Student: The target is a YCII-related domain-containing protein from Acidobacteriaceae, possibly just one domain of it: MPPTRPRAENIPRNLKPYFIALFRAGERWNQTEGAEDLPAQQLTFLRTQFEAGVYRAAGPITDGGPISAMAIIEADSLEAAKSVAAQDPAVVAARLVVEVHTALLPALDAVRAEY

The starting binder is a nanobody: QVQLVESGGGSVQAGGSLRLSCAASGNIRGILAMGWFRQAPGKEREGVAALIAGGGNTYYADSVKGRFTVSLDNAKNTVYLQMNSLKPEDTALYYCAADAGWAFLFGLIPSAYDYWGQGTQVTVSA

Predicted complex (target, then binder):
């Protein structure tokens, strides 16, 4: 069953698989008890993922809508990407919940982050 | 790098109102979040209200929700805290704080903020 033809114009060139993490407020979004260390822990986690090339981009979503932040993840599988995103200290603490989706994007350059 | 100067504190009777101001100066282009914190004698510093520049997200402690309003005047680089229906338990030293990072995810957690003002005293008498 061959296709009539592949449509190169319908398949953008140089797309590479990535995973998109979308973060929303969790049950403990606004809870401060026991959360003193979370900001530093999350920044350390993010630094680790950026330096390892696992997170290719990440940042807050500031439009006031239901999505609070996003990350673009390079991983071997959807399950690997979900596993890394679930390790975010804010997710572990139930301040955020995360959904991970498959995506195709042009290859991303190296990320430069300031800590 | 960034300097924060609070003003507007003072003494007021319960039920009264005060408006705190925090003027930001210096290298402020990267500030994404600004907030108000308070510390009463013998207590830990606690978050009161915070906002995210650009997006309009605001956060309030449960104890002040409905009574306090945080707002930003971008032209003056000044964040305000309007405090209405003040109670004696609102008595504290109030601090302005700002951050260039990811503090917006942790809005009312003091350790998320890099820059702090010196504080302005608010005293609410019964």

Where do they meet?

Tutor: Numbering sequentially along each chain, the binder's CDR3 lies against the target's helical Pro39, Leu43 and Leu46, its strand residues Pro60 and Ser68, and its loop residues Glu36 and Arg95. CDR2 reaches target Trp29 and Thr62. Every structure here is predicted, and every effect comes from comparing modelled interfaces rather than from measurement.

Student: The first round changes Phe104 to Tyr and Ser111 to Gly, both in CDR3. What happens?

Tutor: Predicted affinity holds level, so the start remains the running best. Tyr104 keeps target Pro60 and trades Ser68 for Thr62. Gly111 has no hydroxyl, but hydrogen-bonds to target Glu36 through its backbone, which may compensate.

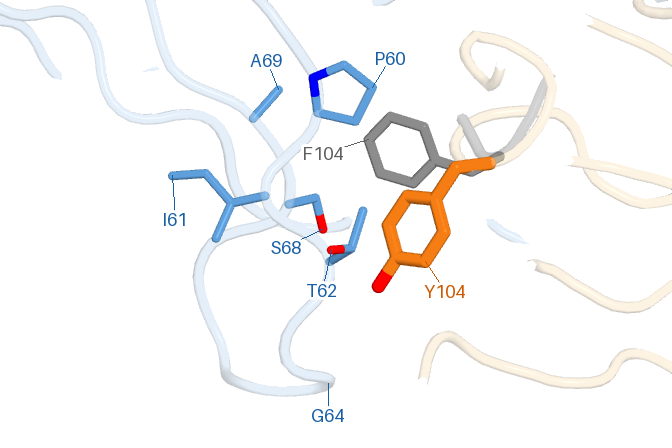
Phe104 to Tyr near target Pro60, Thr62 and Ser68, with old side chains gray, new ones orange and target residues blue. Throughout, dashed lines are the polar contacts of just the one model drawn; the text counts only contacts that most of the models share.

Student: What about Phe104 to Tyr with Tyr59 to Val, in CDR2?

Tutor: Again, predicted affinity hardly moves. Position 59 slips from target Trp29 to Asn30, while Tyr104 leaves Pro60 and Ser68 for Trp29. One aromatic ring may be standing in for another.

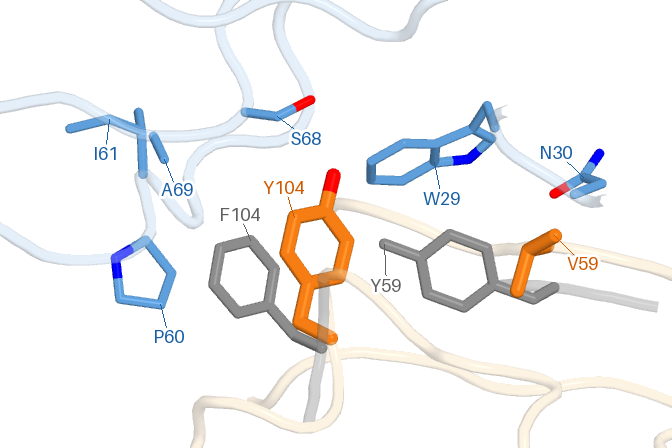
Phe104 to Tyr and Tyr59 to Val, with target Trp29, Asn30 and Pro60.

Student: And Phe106 to Leu with Ile109 to Leu, in CDR3?

Tutor: There is no real change in predicted affinity. Phe106 rests among target Leu38, Pro39, Gln42, Ala90 and Arg95, whereas Leu106 finds no lasting partner. The binder shifts, and Leu109 picks up target Thr32 and Arg95 while losing Glu36, perhaps offsetting the missing ring.

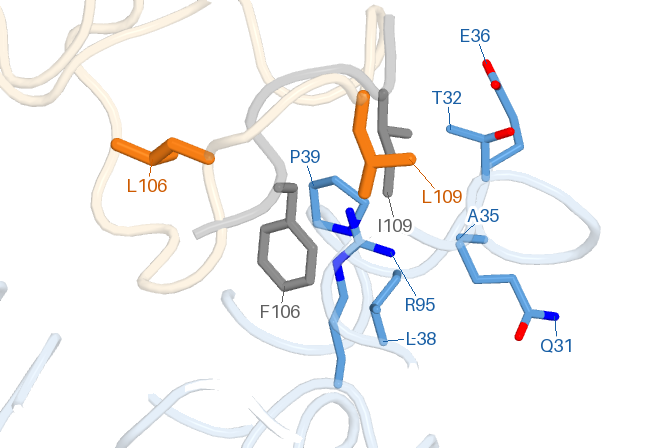
Ile109 to Leu and Phe106 to Leu, with target Thr32, Ala35, Pro39 and Arg95.

Student: Suppose we take Tyr59 to Gln, Ile109 to Trp and Ser111 to Trp.

Tutor: Predicted affinity falls sharply, and the binder cannot be placed reliably. Ile109 and Ser111 normally sit close against target Glu36, so two tryptophans may be too bulky there, though the ring facing target Trp29 is also gone.

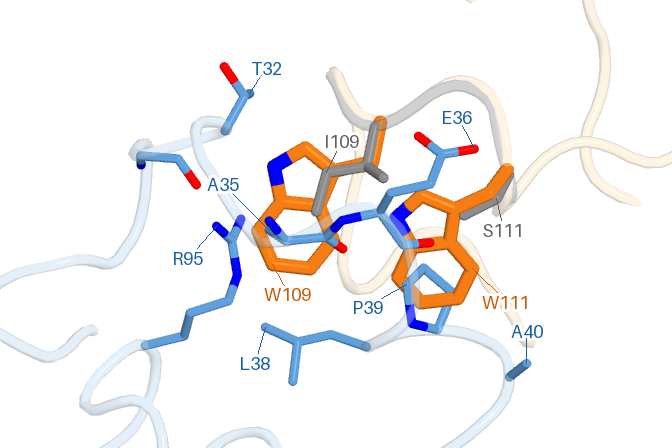
Ile109 to Trp and Ser111 to Trp, laid onto the earlier pose beside target Ala35, Glu36 and Pro39.

Student: How about Ile52 to Leu in CDR2, Phe106 to Tyr and Ser111 to Phe?

Tutor: Predicted affinity falls. The original residues touch target Thr62, the Pro39 patch and Glu36 respectively, but the variant's position is too uncertain to say what replaces those contacts. Bulk at 111 is one suspect.

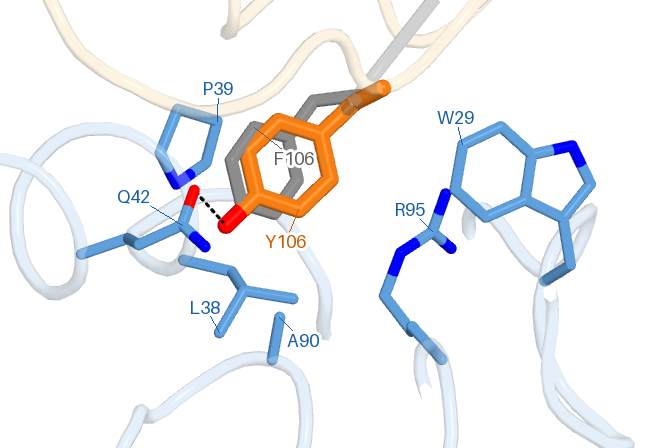
Phe106 to Tyr beside target Leu38, Pro39, Gln42 and Arg95.

Student: Next is Gly55 to Ser in CDR2, with Phe104 to Val and Phe106 to Trp.

Tutor: These leave predicted affinity about where it was. Trp106 keeps the old ring's partners and adds a hydrogen bond to target Gln42. Val104 holds Pro60 but not Ser68, and Ser55 loses the backbone bond to Thr62. Gains and losses may cancel.

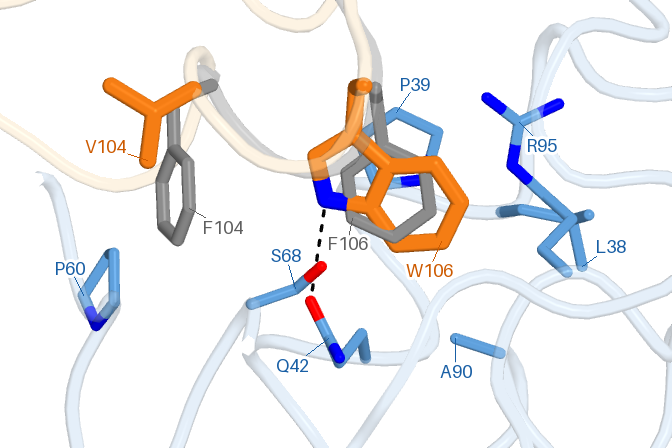
Phe106 to Trp and Phe104 to Val, with target Pro39, Gln42 and Pro60.

Student: What do Gly55 to Asp and Leu105 to Val, in CDR3, do?

Tutor: Predicted affinity falls, with no dependable placement. Gly55 bonds to target Thr62's backbone, and a carboxylate there might be repelled by neighboring Asp63. Leu105 only grazes target Ser68, Ala69 and Arg95, so its contacts explain little.

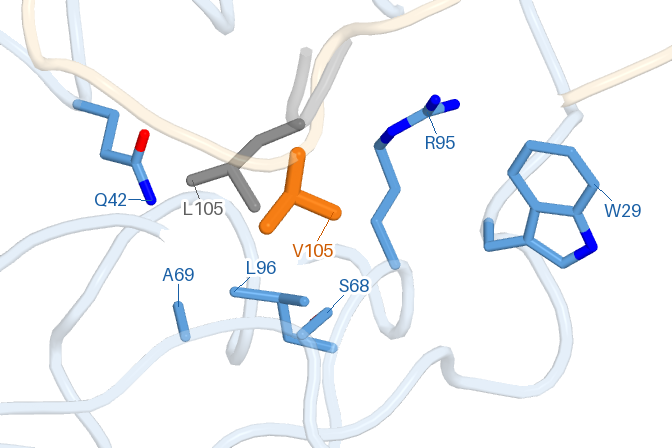
Leu105 to Val near target Ser68, Ala69 and Arg95.

Student: And Gly56 to Glu in CDR2, with Ala100 to Gly and Phe104 to Ile in CDR3?

Tutor: Predicted affinity rises, making this the running best. Where Gly56 merely brushed target Thr62, Glu56 forms a backbone-to-backbone hydrogen bond with it and touches Asp63. Binder Asn57 also bonds to target Gly64's backbone. Ile104 keeps Pro60, and position 100 stays off the interface. A better-seated CDR2 is plausible, but no mutation is isolated.

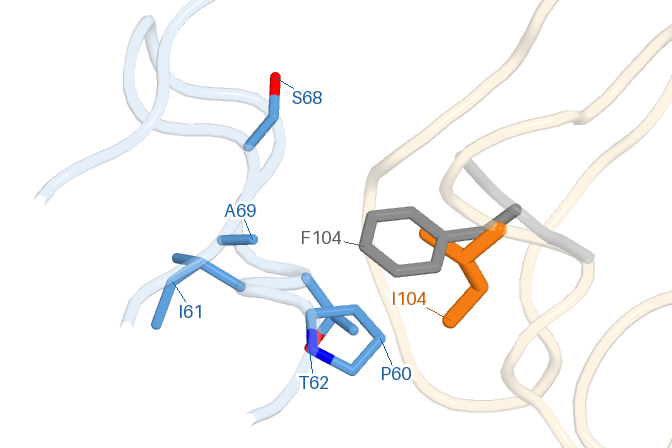
Phe104 to Ile beside target Pro60, Thr62 and Ser68.

Student: From that design, what about Ile52 to Val and Phe106 to Leu?

Tutor: Predicted affinity is essentially unchanged, so neither is kept. Val52 still meets target Thr62. Leu106 retains Leu38 and Pro39, loses Gln42, and takes over binder Leu105's backbone bond to target Arg95. A ring seems dispensable here.

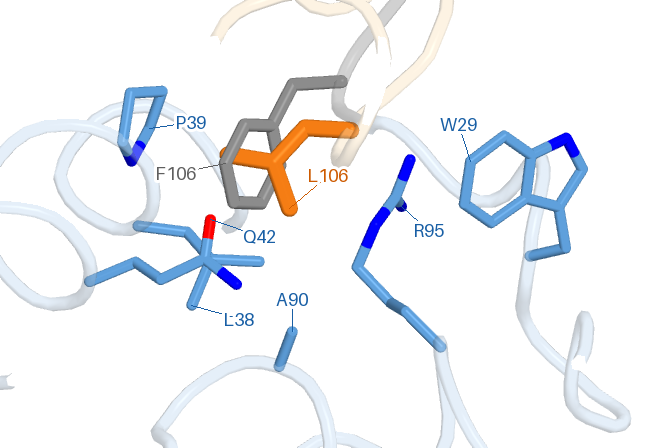
Phe106 to Leu near target Leu38, Pro39 and Arg95.

Student: And Gly55 to Thr with Phe106 to Tyr?

Tutor: Predicted affinity rises, and both join the running best. Tyr106 keeps the ring's contacts and hydrogen-bonds to target Gln42, as its added hydroxyl allows. Thr55 settles against target Asp63 and Gly64, where glycine only skimmed Thr62, although binder Glu56 loses its contacts. Trp106 reached Gln42 without a net gain, so that bond may not be the whole explanation.

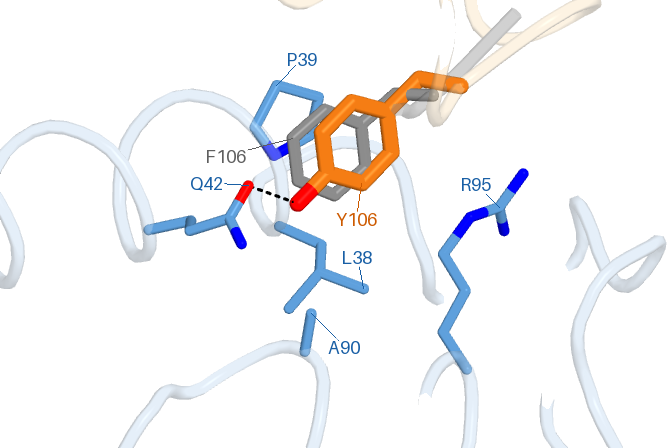
Phe106 to Tyr with target Pro39, Gln42 and Arg95.

Student: What does Gly107 to Pro, in CDR3, do alone?

Tutor: It makes predicted affinity rise, and is carried forward. Glycine lightly touches target Arg95, and proline is only in faint contact with Arg95 and Trp29. Meanwhile, binder Leu105 gains target Pro60 and Ile109 gains Thr32. Proline restricts the backbone, so it may hold the loop in a favorable shape.

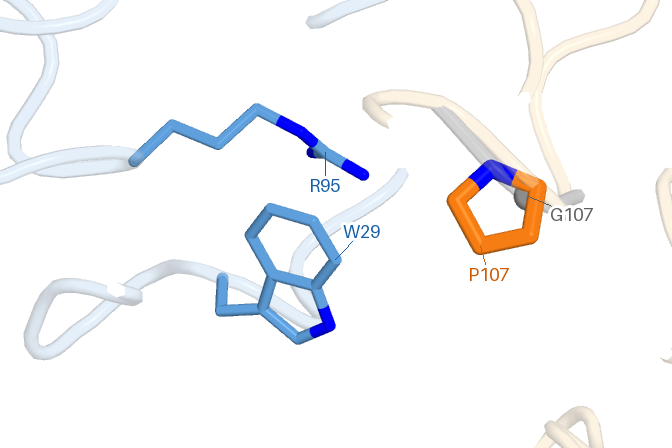
Gly107 to Pro near target Trp29 and Arg95.

Student: Now Pro107 to Gln, Ser111 to Val and Ala112 to Ser?

Tutor: Predicted affinity falls. Ser111 hydrogen-bonds to both the backbone and side chain of target Glu36, whereas Val111 gives that up and leans on Pro39. Ser112 touches Pro39 as alanine did, and Gln107 meets Trp29. Losing the serine's bonds, the proline's stiffness, or both could be responsible.

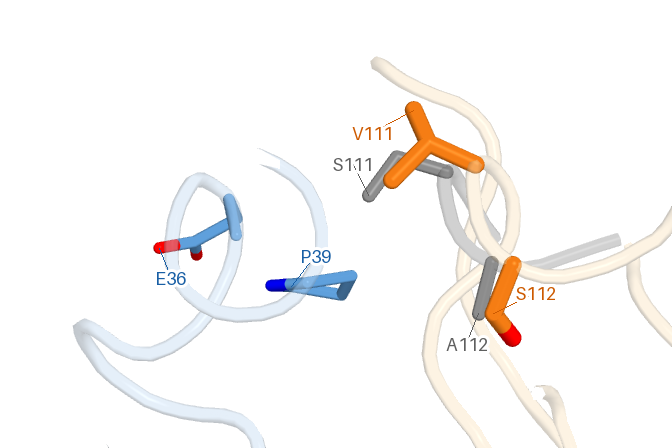
Ser111 to Val and Ala112 to Ser beside target Glu36 and Pro39.

Student: How do Tyr59 to Arg, Leu105 to Ile and Ser111 to Arg fare?

Tutor: There is a steep fall in predicted affinity. Arg59 keeps target Trp29 and bonds to Asn30, but brings positive charge near Arg95. Ile105 loses target Ser68 and Ala69. Arg111 forms a salt bridge with target Asp37, yet forfeits the hydrogen bonds to Glu36. Any of these could contribute.

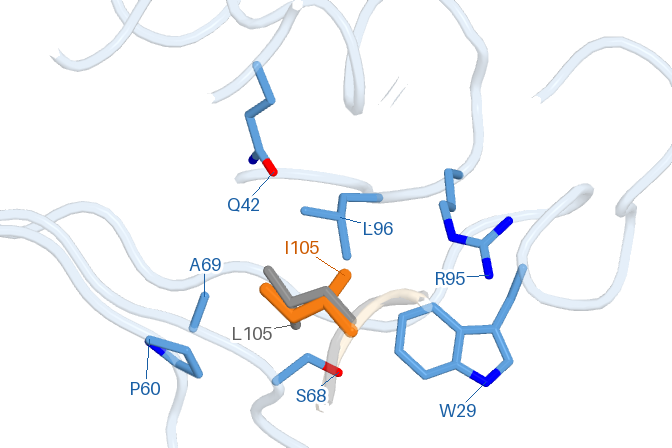
Leu105 to Ile among target Trp29, Pro60, Ser68 and Ala69.

Student: What about Leu32 to Asn in CDR1, Thr55 to Gly and Tyr106 to Phe?

Tutor: Predicted affinity falls here. Asn32 lets go of target Thr62, Gly55 no longer reaches Asp63 or Gly64, and Phe106 stays in place without the Gln42 bond. That fits the earlier gain from Thr55 and Tyr106, though the CDR1 mutation clouds the comparison.

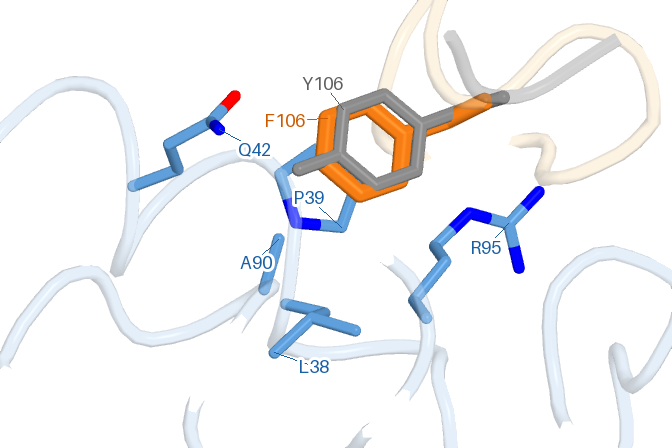
Tyr106 to Phe with target Pro39, Gln42 and Arg95.

Student: And Gly101 to Arg with Pro110 to Lys, both in CDR3?

Tutor: Predicted affinity rises, giving a new running best. Pro110 hardly reaches target Glu36, but Lys110 lies against it and forms a salt bridge. Arg101, like glycine, just brushes target Pro60. The charge pair is the likelier cause, although the mutations arrive together.

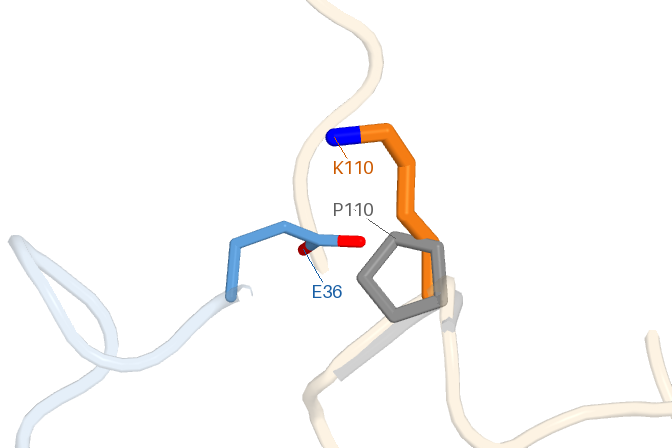
Pro110 to Lys beside target Glu36.

Student: Suppose we make Leu105 to His, Ile109 to Leu and Ala112 to Val.

Tutor: Predicted affinity falls a long way. His105 bonds to target Ser68's backbone but loses leucine's nonpolar fit against Ser68 and Ala69. Leu109 and Val112 keep their predecessors' partners, yet binder Lys110 loses its salt bridge, suggesting a subtly displaced loop.

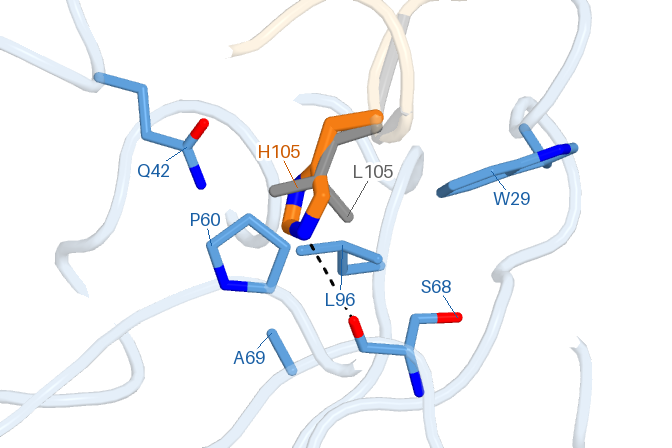
Leu105 to His near target Pro60, Ser68 and Ala69.

Student: What about Leu105 to Ile with Tyr106 to Asp?

Tutor: Predicted affinity falls heavily, and no trustworthy arrangement emerges. Aspartate would put a short, charged group where tyrosine covers target Leu38 and Pro39. Isoleucine branches nearer the backbone than leucine, and may fit poorly against target Ser68 and Ala69.

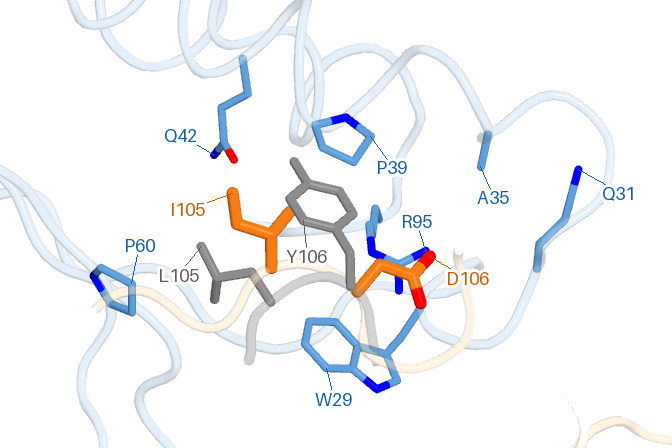
Leu105 to Ile and Tyr106 to Asp, laid onto the earlier pose near target Pro39, Gln42 and Pro60.

Student: And Leu105 to Phe by itself?

Tutor: The fall in predicted affinity is large. Phe105 still touches target Pro60 and Ala69, but loses Ser68 and the backbone bond to Arg95. Binder Asn57 also parts from target Gly64. Since this mutation stands alone, being hydrophobic is not enough: the site seems to need leucine's shape.

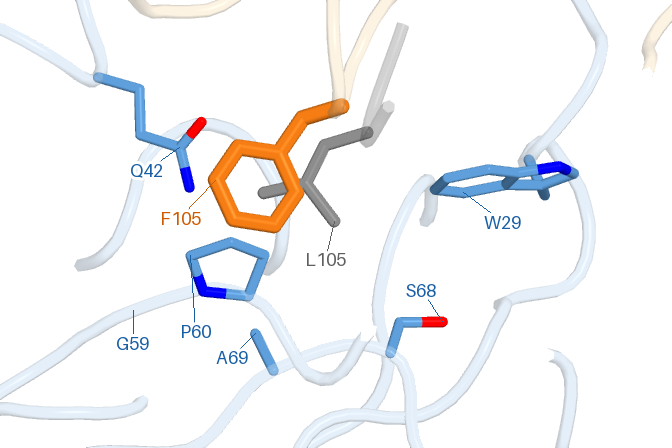
Leu105 to Phe among target Pro60, Ser68 and Ala69.

Student: Which design is best overall?

Tutor: The one carrying Thr55, Glu56, Gly100, Arg101, Ile104, Tyr106, Pro107 and Lys110. Its predicted affinity is far above the start's, and its interface is modelled with confidence: QVQLVESGGGSVQAGGSLRLSCAASGNIRGILAMGWFRQAPGKEREGVAALIAGTENTYYADSVKGRFTVSLDNAKNTVYLQMNSLKPEDTALYYCAADGRWAILYPLIKSAYDYWGQGTQVTVSA

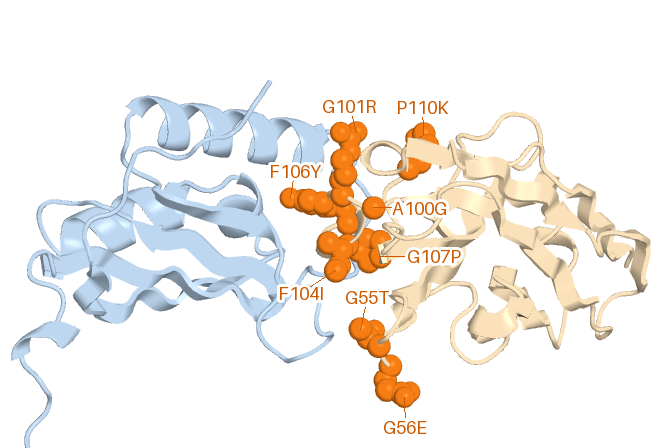
The final complex, with the target pale blue, the binder pale orange and side chains that differ from the start as orange spheres.

Student: So what does this target want from a binder?

Tutor: The predictions favor a CDR3 with a nonpolar center and polar anchors. Binder Trp102, never varied, covers target Leu43, Leu46 and Pro60. Leu105 fits against Pro60, Ser68 and Ala69, while position 104 appears more forgiving. Tyr106 covers target Leu38 and Pro39 and bonds to Gln42, and Pro107 probably steadies the loop. Around target Glu36, they favor aliphatic Ile109, positive Lys110 and small Ser111. In CDR2, Thr55 and Asn57 hold the target's Asp63 and Gly64 turn, and Tyr59 meets Trp29.

They disfavor replacing Leu105, whether with a ring or a side chain that branches earlier. Anything larger than serine at 111, aspartate at 55 or 106, and arginine at 59 also look risky, though those appear only alongside other mutations.